The target was a glutaredoxin from an unclassified Rhodanobacter, a member of a family of small thiol-disulfide redox proteins. The binder was a 122-residue nanobody, numbered here sequentially rather than by an antibody scheme.

Target sequence: MTLAHPLLSPQPTDAMHIVVYQSEHCPVCRRVTAELVDVCRQLDAATEVREVLAHLEQAARLGITRPPAVIVDGRLFGQGHGVSTKLRRKWLA

Starting nanobody: QVQLQESGGGLVQAGGSLRLSCAASGTSISSFILGWYRQAPGKEREFVATISSDGVTKYADSVKGRFTISRDNAKNTVYLQMNSLKPEDTAVYYCAVLDYSYGDGGIFKIYWGQGTQVTVSS

The site comprised target loop residues S23 to P27 and I64 to P67, together with helical residues V52, L53, A54, L56, E57 and R61. All structures and changes in binding were computed, and none was measured experimentally. Each variant was built on and compared with the template, the best design up to that point, and all mutations were in the binder.

## Variant 1

S52I/L98P/D104M/G106R was predicted to diminish binding. In CDR2, I52 packed against target H25, which serine had only grazed. In CDR3, P98 lost most of leucine's contact with target L53, M104 lost a backbone hydrogen bond to target H81, and R106 placed a positive charge near target R66. The pose shifted, with other contacts both gained and lost. Charge repulsion and poorer packing were plausible causes, but were not tested separately.

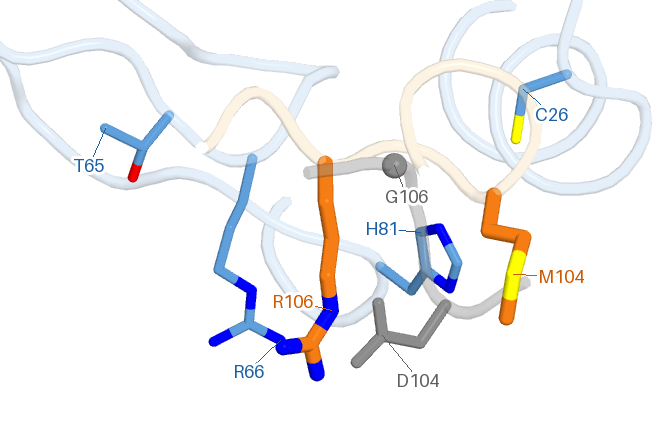
G106R and D104M near target C26, T65, R66 and H81, with old side chains in gray, new ones in orange and target residues in blue. Throughout, dashed lines are the polar contacts of just the one model drawn; some don't hold up in repeat predictions, and the text doesn't count them.

## Variant 2

With L98W/G105K/G106D/F108Y, the modelled interaction became weaker. Binder W98 reached target V52 as well as L53, while K105 lost glycine's backbone hydrogen bond to target H81 and D106 made only marginal contact. Binder F108 had lain against target V52, L53, L56 and P67. Tyrosine instead hydrogen-bonded to the target I64 backbone and packed on T65 and P67, in a shifted pose. The new bond may not have compensated for leaving the hydrophobic helix face.

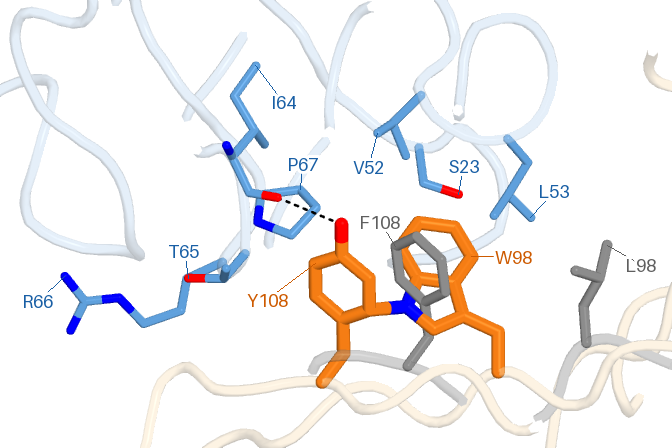
F108Y and L98W with target S23, V52, L53, I64, T65, R66 and P67.

## Variant 3

D104S left predicted binding essentially unchanged. The aspartate in CDR3 had formed a backbone hydrogen bond with target H81, whereas serine had no consistent contact, suggesting that this bond contributed little. The starting design remained the template.

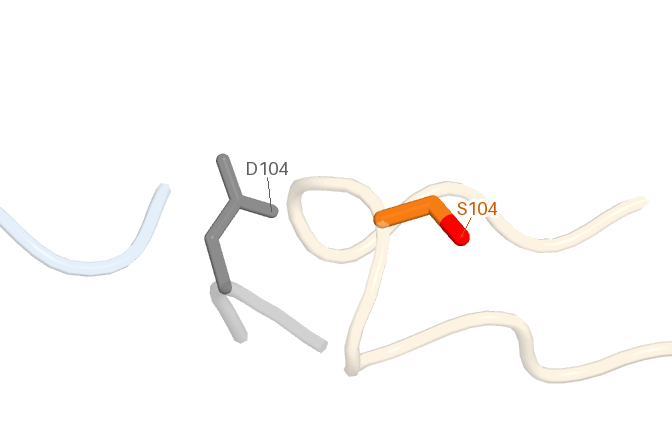
D104S, with the old binder superimposed on the new pose and no target residue close enough to be drawn.

## Variant 4

Y100F was predicted to boost binding and became the template. The CDR3 tyrosine had packed against target H25 and C26. Phenylalanine kept both contacts and added target S23 and L53, bridging the loop and the helix. Removing the hydroxyl probably let the ring settle between them without the cost of burying a polar group. In this template, binder F108 also shared a backbone hydrogen bond with target T65, and binder D104 had no steady contact.

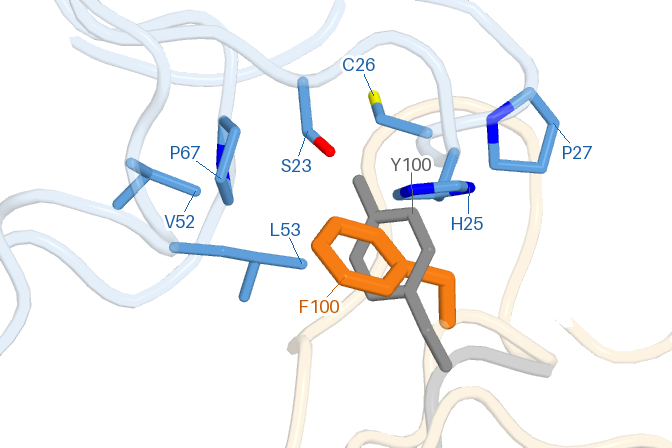
Y100F among target S23, H25, C26, P27, V52, L53 and P67.

## Variant 5

F100S/D104N/F108H/I110M was predicted to diminish binding greatly. The complex could not be modelled reliably, so no new contacts could be assigned. The mutations removed the F100 ring that joined target H25 and C26 to L53, put a more polar ring where F108 had covered target V52, L56 and P67, and altered a residue resting on target L56. Weakening two hydrophobic anchors at once was a likely explanation.

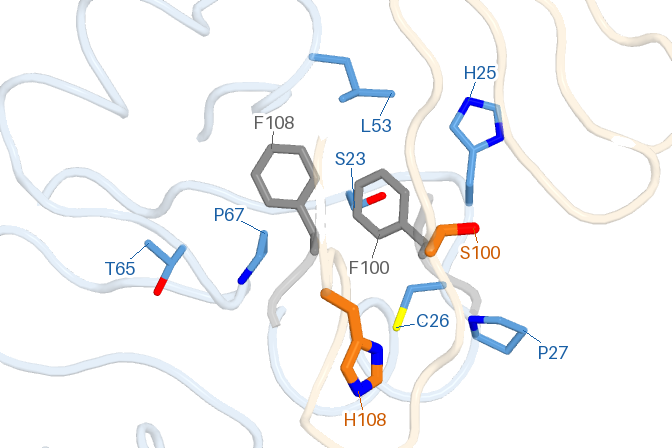
F108H and F100S with target S23, H25, C26, P27, L53, T65 and P67.

## Variant 6

The modelled interaction grew much weaker with F100Y/G103I/G105D/I110N. The restored tyrosine contacted target S23, L53 and P67 but no longer H25 or C26. Polar N110 hardly reached target L56, on which isoleucine had packed, and framework E44 lost its packing against target E57. Binder I103 made no steady contact and D105 only skimmed target R66. The reversion presumably contributed, given variant 4, although the other mutations may have added to the loss.

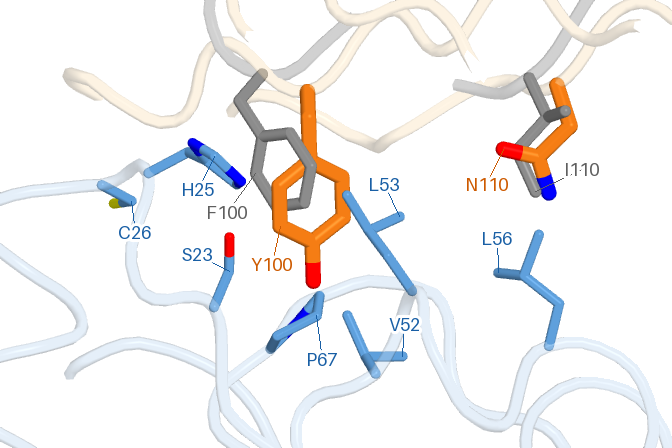
F100Y and I110N with target S23, H25, C26, V52, L53, L56 and P67.

## Variant 7

L98I/S101D/I107L/K109S made no appreciable difference to predicted binding. The two aliphatic exchanges preserved the packing of binder position 98 on target L53 and of position 107 on target R66. Positions 101 and 109 stayed clear of the target, which probably explained why changes of charge were tolerated there. Binder Y102 gained contact with target C26, but the variant was not carried forward.

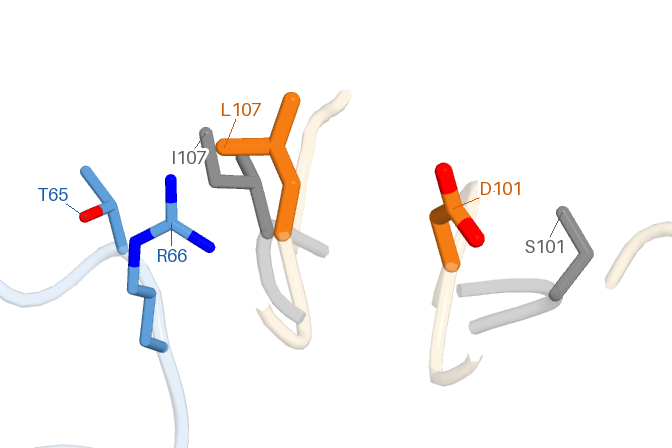
I107L and S101D with target T65 and R66.

## Variant 8

L98I alone also left the modelled interaction about as strong as before. Isoleucine packed on target L53 as leucine had, and binder Y102 picked up target P27. Either aliphatic isomer appeared adequate here, and the template kept L98.

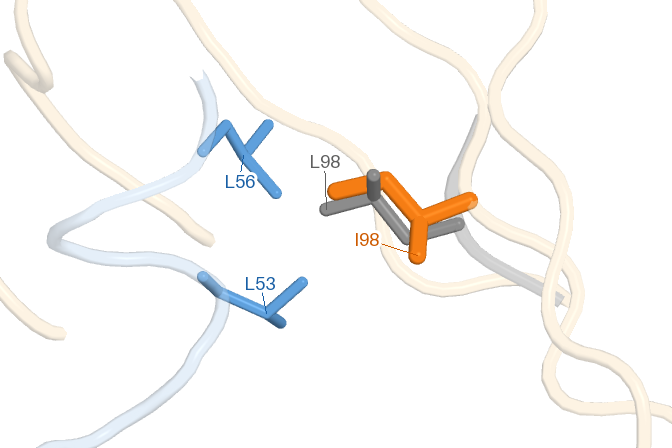
L98I beside target L53 and L56.

## Variant 9

For S52P/G106Y/I107F/F108I, predicted binding was comparable to that of the template. Binder P52 packed on target H25, Y106 reached target V28 and H81, and F107 stayed against target R66. The smaller I108 gave up packing on target L56 and T65 but retained V52, P67 and the backbone hydrogen bond to T65. Gains and losses may have cancelled, and an aromatic ring did not seem essential at 108. None of these mutations was retained.

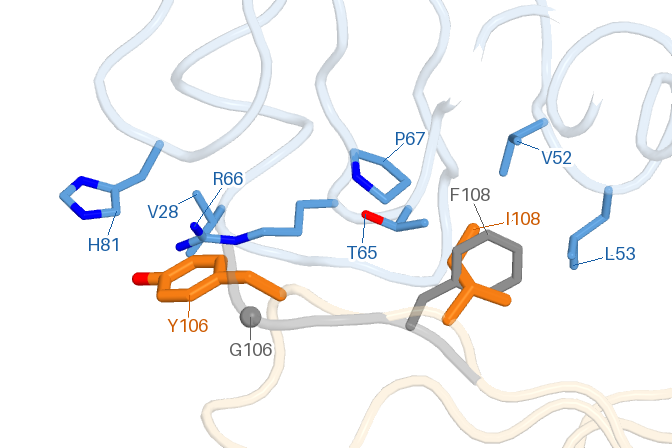
F108I and G106Y with target V28, V52, L53, T65, R66, P67 and H81.

## Variant 10

I33N weakened the modelled interaction. The CDR1 isoleucine had packed against target H25, and asparagine kept that contact while adding a hydrogen bond to it. The bond apparently did not repay the loss of nonpolar surface or the cost of stripping water from an amide.

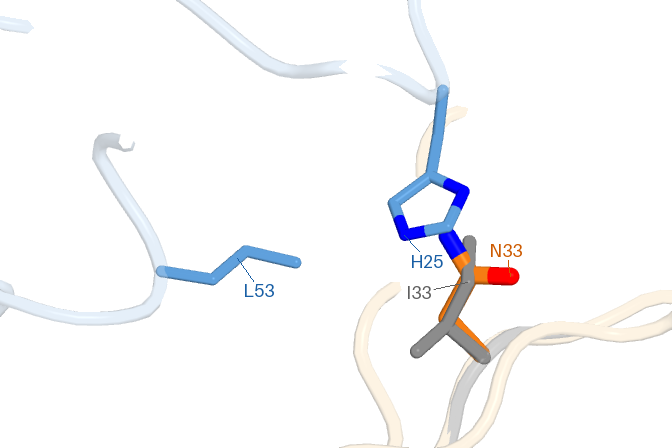
I33N beside target H25 and L53.

## Variant 11

I33V/D104R/I107L/F108M was predicted to boost binding, and all four mutations entered the template. Binder V33 kept a nonpolar contact with target H25, and R104 had no steady partner. L107 packed on target T65 in addition to R66. M108 no longer packed on target T65 but preserved the backbone hydrogen bond to it, along with contacts to V52, L56 and P67. Leucine and flexible methionine may have fitted this surface more closely, but no single mutation could be credited.

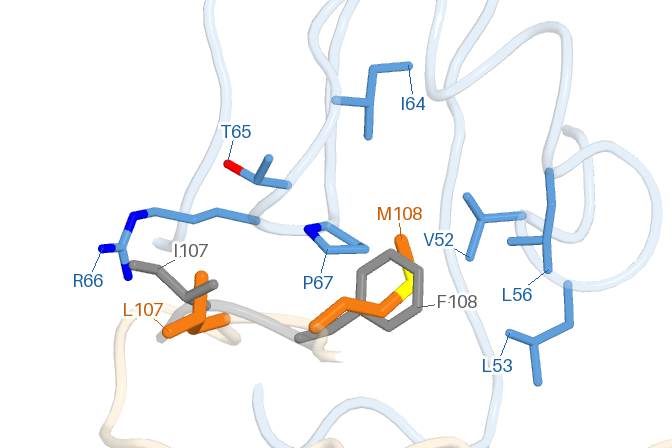
F108M and I107L with target V52, L53, L56, I64, T65, R66 and P67.

## Variant 12

A large drop in predicted binding followed V56L/F100L/L107F/M108V. Binder L100 retained target H25 and L53 but lost S23 and C26. V108 lost all steady contact, including the backbone hydrogen bond to target T65, while F107 moved from target T65 and R66 to L53, L56 and P67. In CDR2, the new leucine only brushed target E24. Since F107 had been tolerated in variant 9, the smaller side chains at 100 and 108 were the likelier causes.

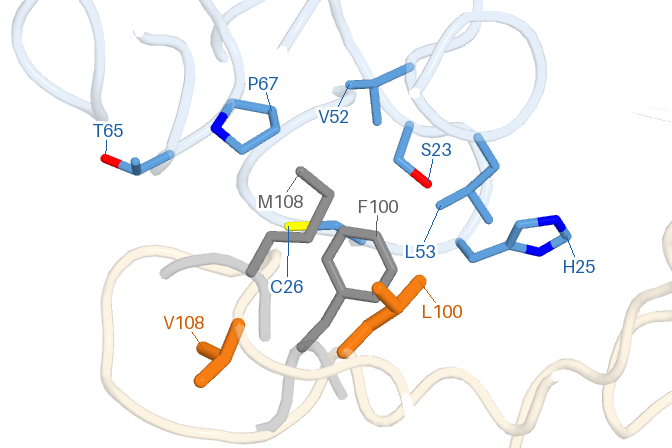
F100L and M108V with target S23, H25, C26, V52, L53, T65 and P67.

## Variant 13

The modelled interaction became stronger with L34G/S53A/V56S/Y102P, which was adopted as the template. None of these binder positions, spread over the three CDRs, had made steady contact, and afterwards only P102 lightly touched target P27. Elsewhere, binder T50 gained packing on target L53 and M108 lost target L56. The contacts did not readily explain the gain, which may have arisen indirectly through loop conformation.

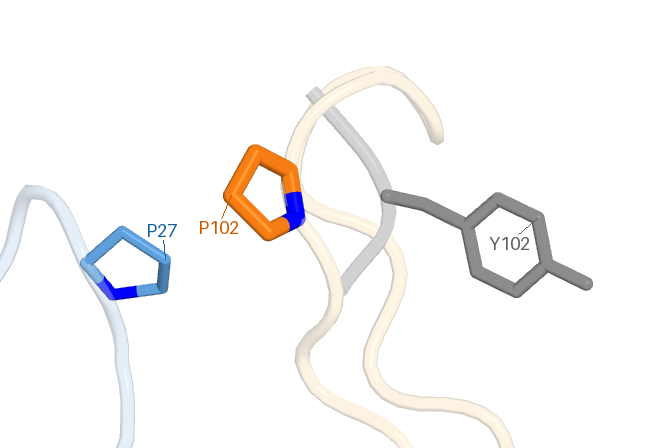
Y102P near target P27, with the old binder superimposed on the new pose.

## Variant 14

I110V had little effect on predicted binding and was not kept. Shortening this CDR3 side chain by one carbon removed most of its contact with target L56. Binder Y37, L98 and W112 also covered that leucine in the template, which may have cushioned the loss.

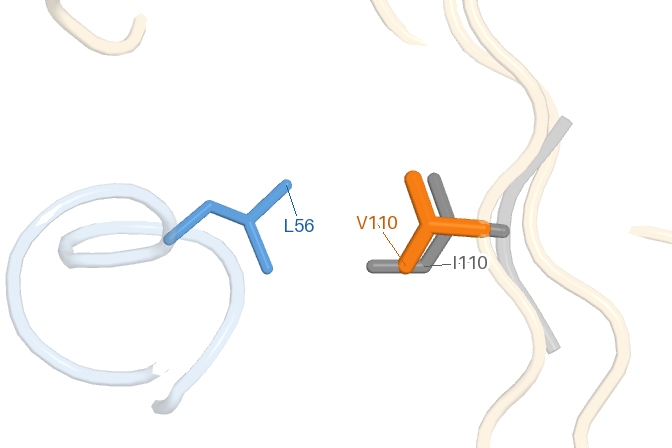
I110V beside target L56.

## Variant 15

V33S was predicted to diminish binding. Valine had packed on both target H25 and L53, whereas serine hydrogen-bonded to H25 and still packed against it but lost L53. As with asparagine in variant 10, a polar bond appeared to be a poor substitute for hydrophobic contact at this position.

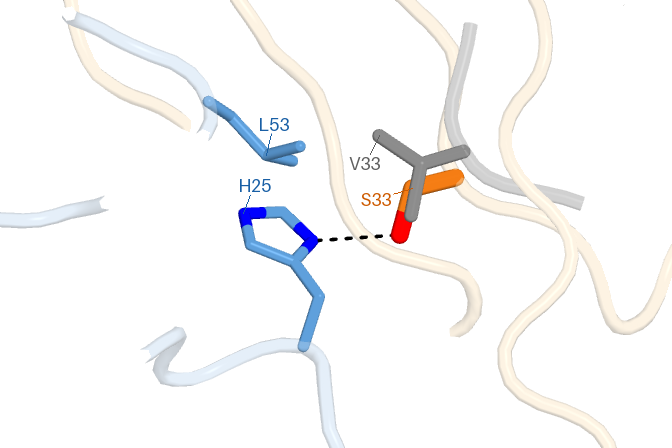
V33S beside target H25 and L53.

## Variant 16

V33L/F100N/G106D/M108I made the modelled interaction far weaker, and no dependable pose was obtained. In the template, V33 and F100 had shared target H25 and L53, G106 had skirted target T65 to P67, and M108 had packed on target V52 and P67. Because I108 had been tolerated in variant 9, replacing the F100 ring with a polar amide was a leading suspect, although effects of L33 and D106 could not be excluded.

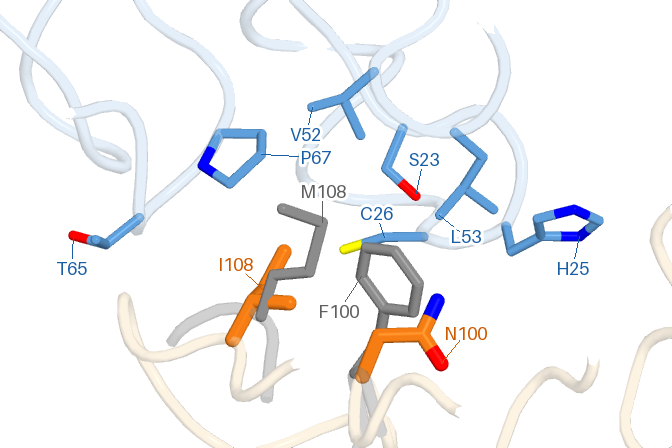
M108I and F100N with target S23, H25, C26, V52, L53, T65 and P67.

## Final design

The best design was variant 13, which carried I33V/L34G/S53A/V56S/Y100F/Y102P/D104R/I107L/F108M. Its interface was modelled with confidence, and it was predicted to bind far more strongly than the starting nanobody.

Final sequence: QVQLQESGGGLVQAGGSLRLSCAASGTSISSFVGGWYRQAPGKEREFVATISADGSTKYADSVKGRFTISRDNAKNTVYLQMNSLKPEDTAVYYCAVLDFSPGRGGLMKIYWGQGTQVTVSS

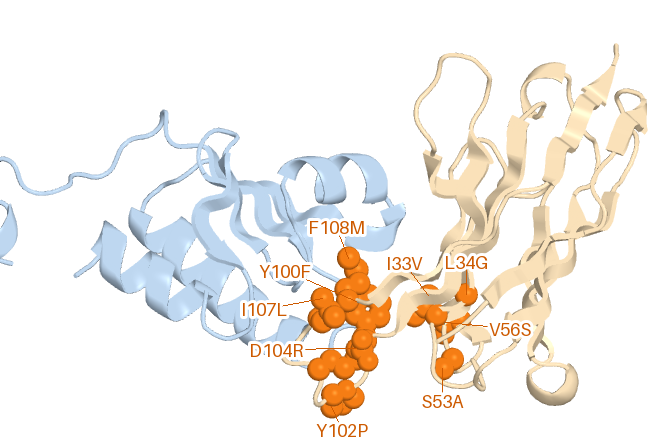
The final complex, with the target in pale blue, the binder in pale orange and side chains that differ from the start as orange spheres.

## Preferences of the target

The predictions favored hydrophobic coverage of target V52, L53, L56 and P67 and the neighboring H25 and C26. The clearest preference was for phenylalanine at binder position 100, spanning target S23, H25, C26 and L53. Position 33 suited valine or isoleucine against target H25, and position 98 suited leucine or isoleucine against target L53. At 108, methionine, phenylalanine and, in one combination, isoleucine packed on target V52 and P67 while the backbone paired with T65. Leucine at 107 lay along target T65 and R66, and either isoleucine or valine served at 110, near target L56.

Around this core, binder Y37 hydrogen-bonded to the target L53 backbone, F47 packed on target A54, and W112 packed on target L56. Binder E44, R45 and K58 formed salt bridges with target R61, E57 and E24, respectively, although E44 also lay near the like-charged E57. These binder residues were never mutated, so their importance was untested.

The predictions disfavored polar residues at 33, even when they hydrogen-bonded to target H25, and a ring hydroxyl at 100. Nonaromatic residues at 100, tyrosine, histidine or valine at 108, and charged residues at 105 or 106 appeared only in combinations with weaker predicted binding, making them choices to avoid on less direct evidence.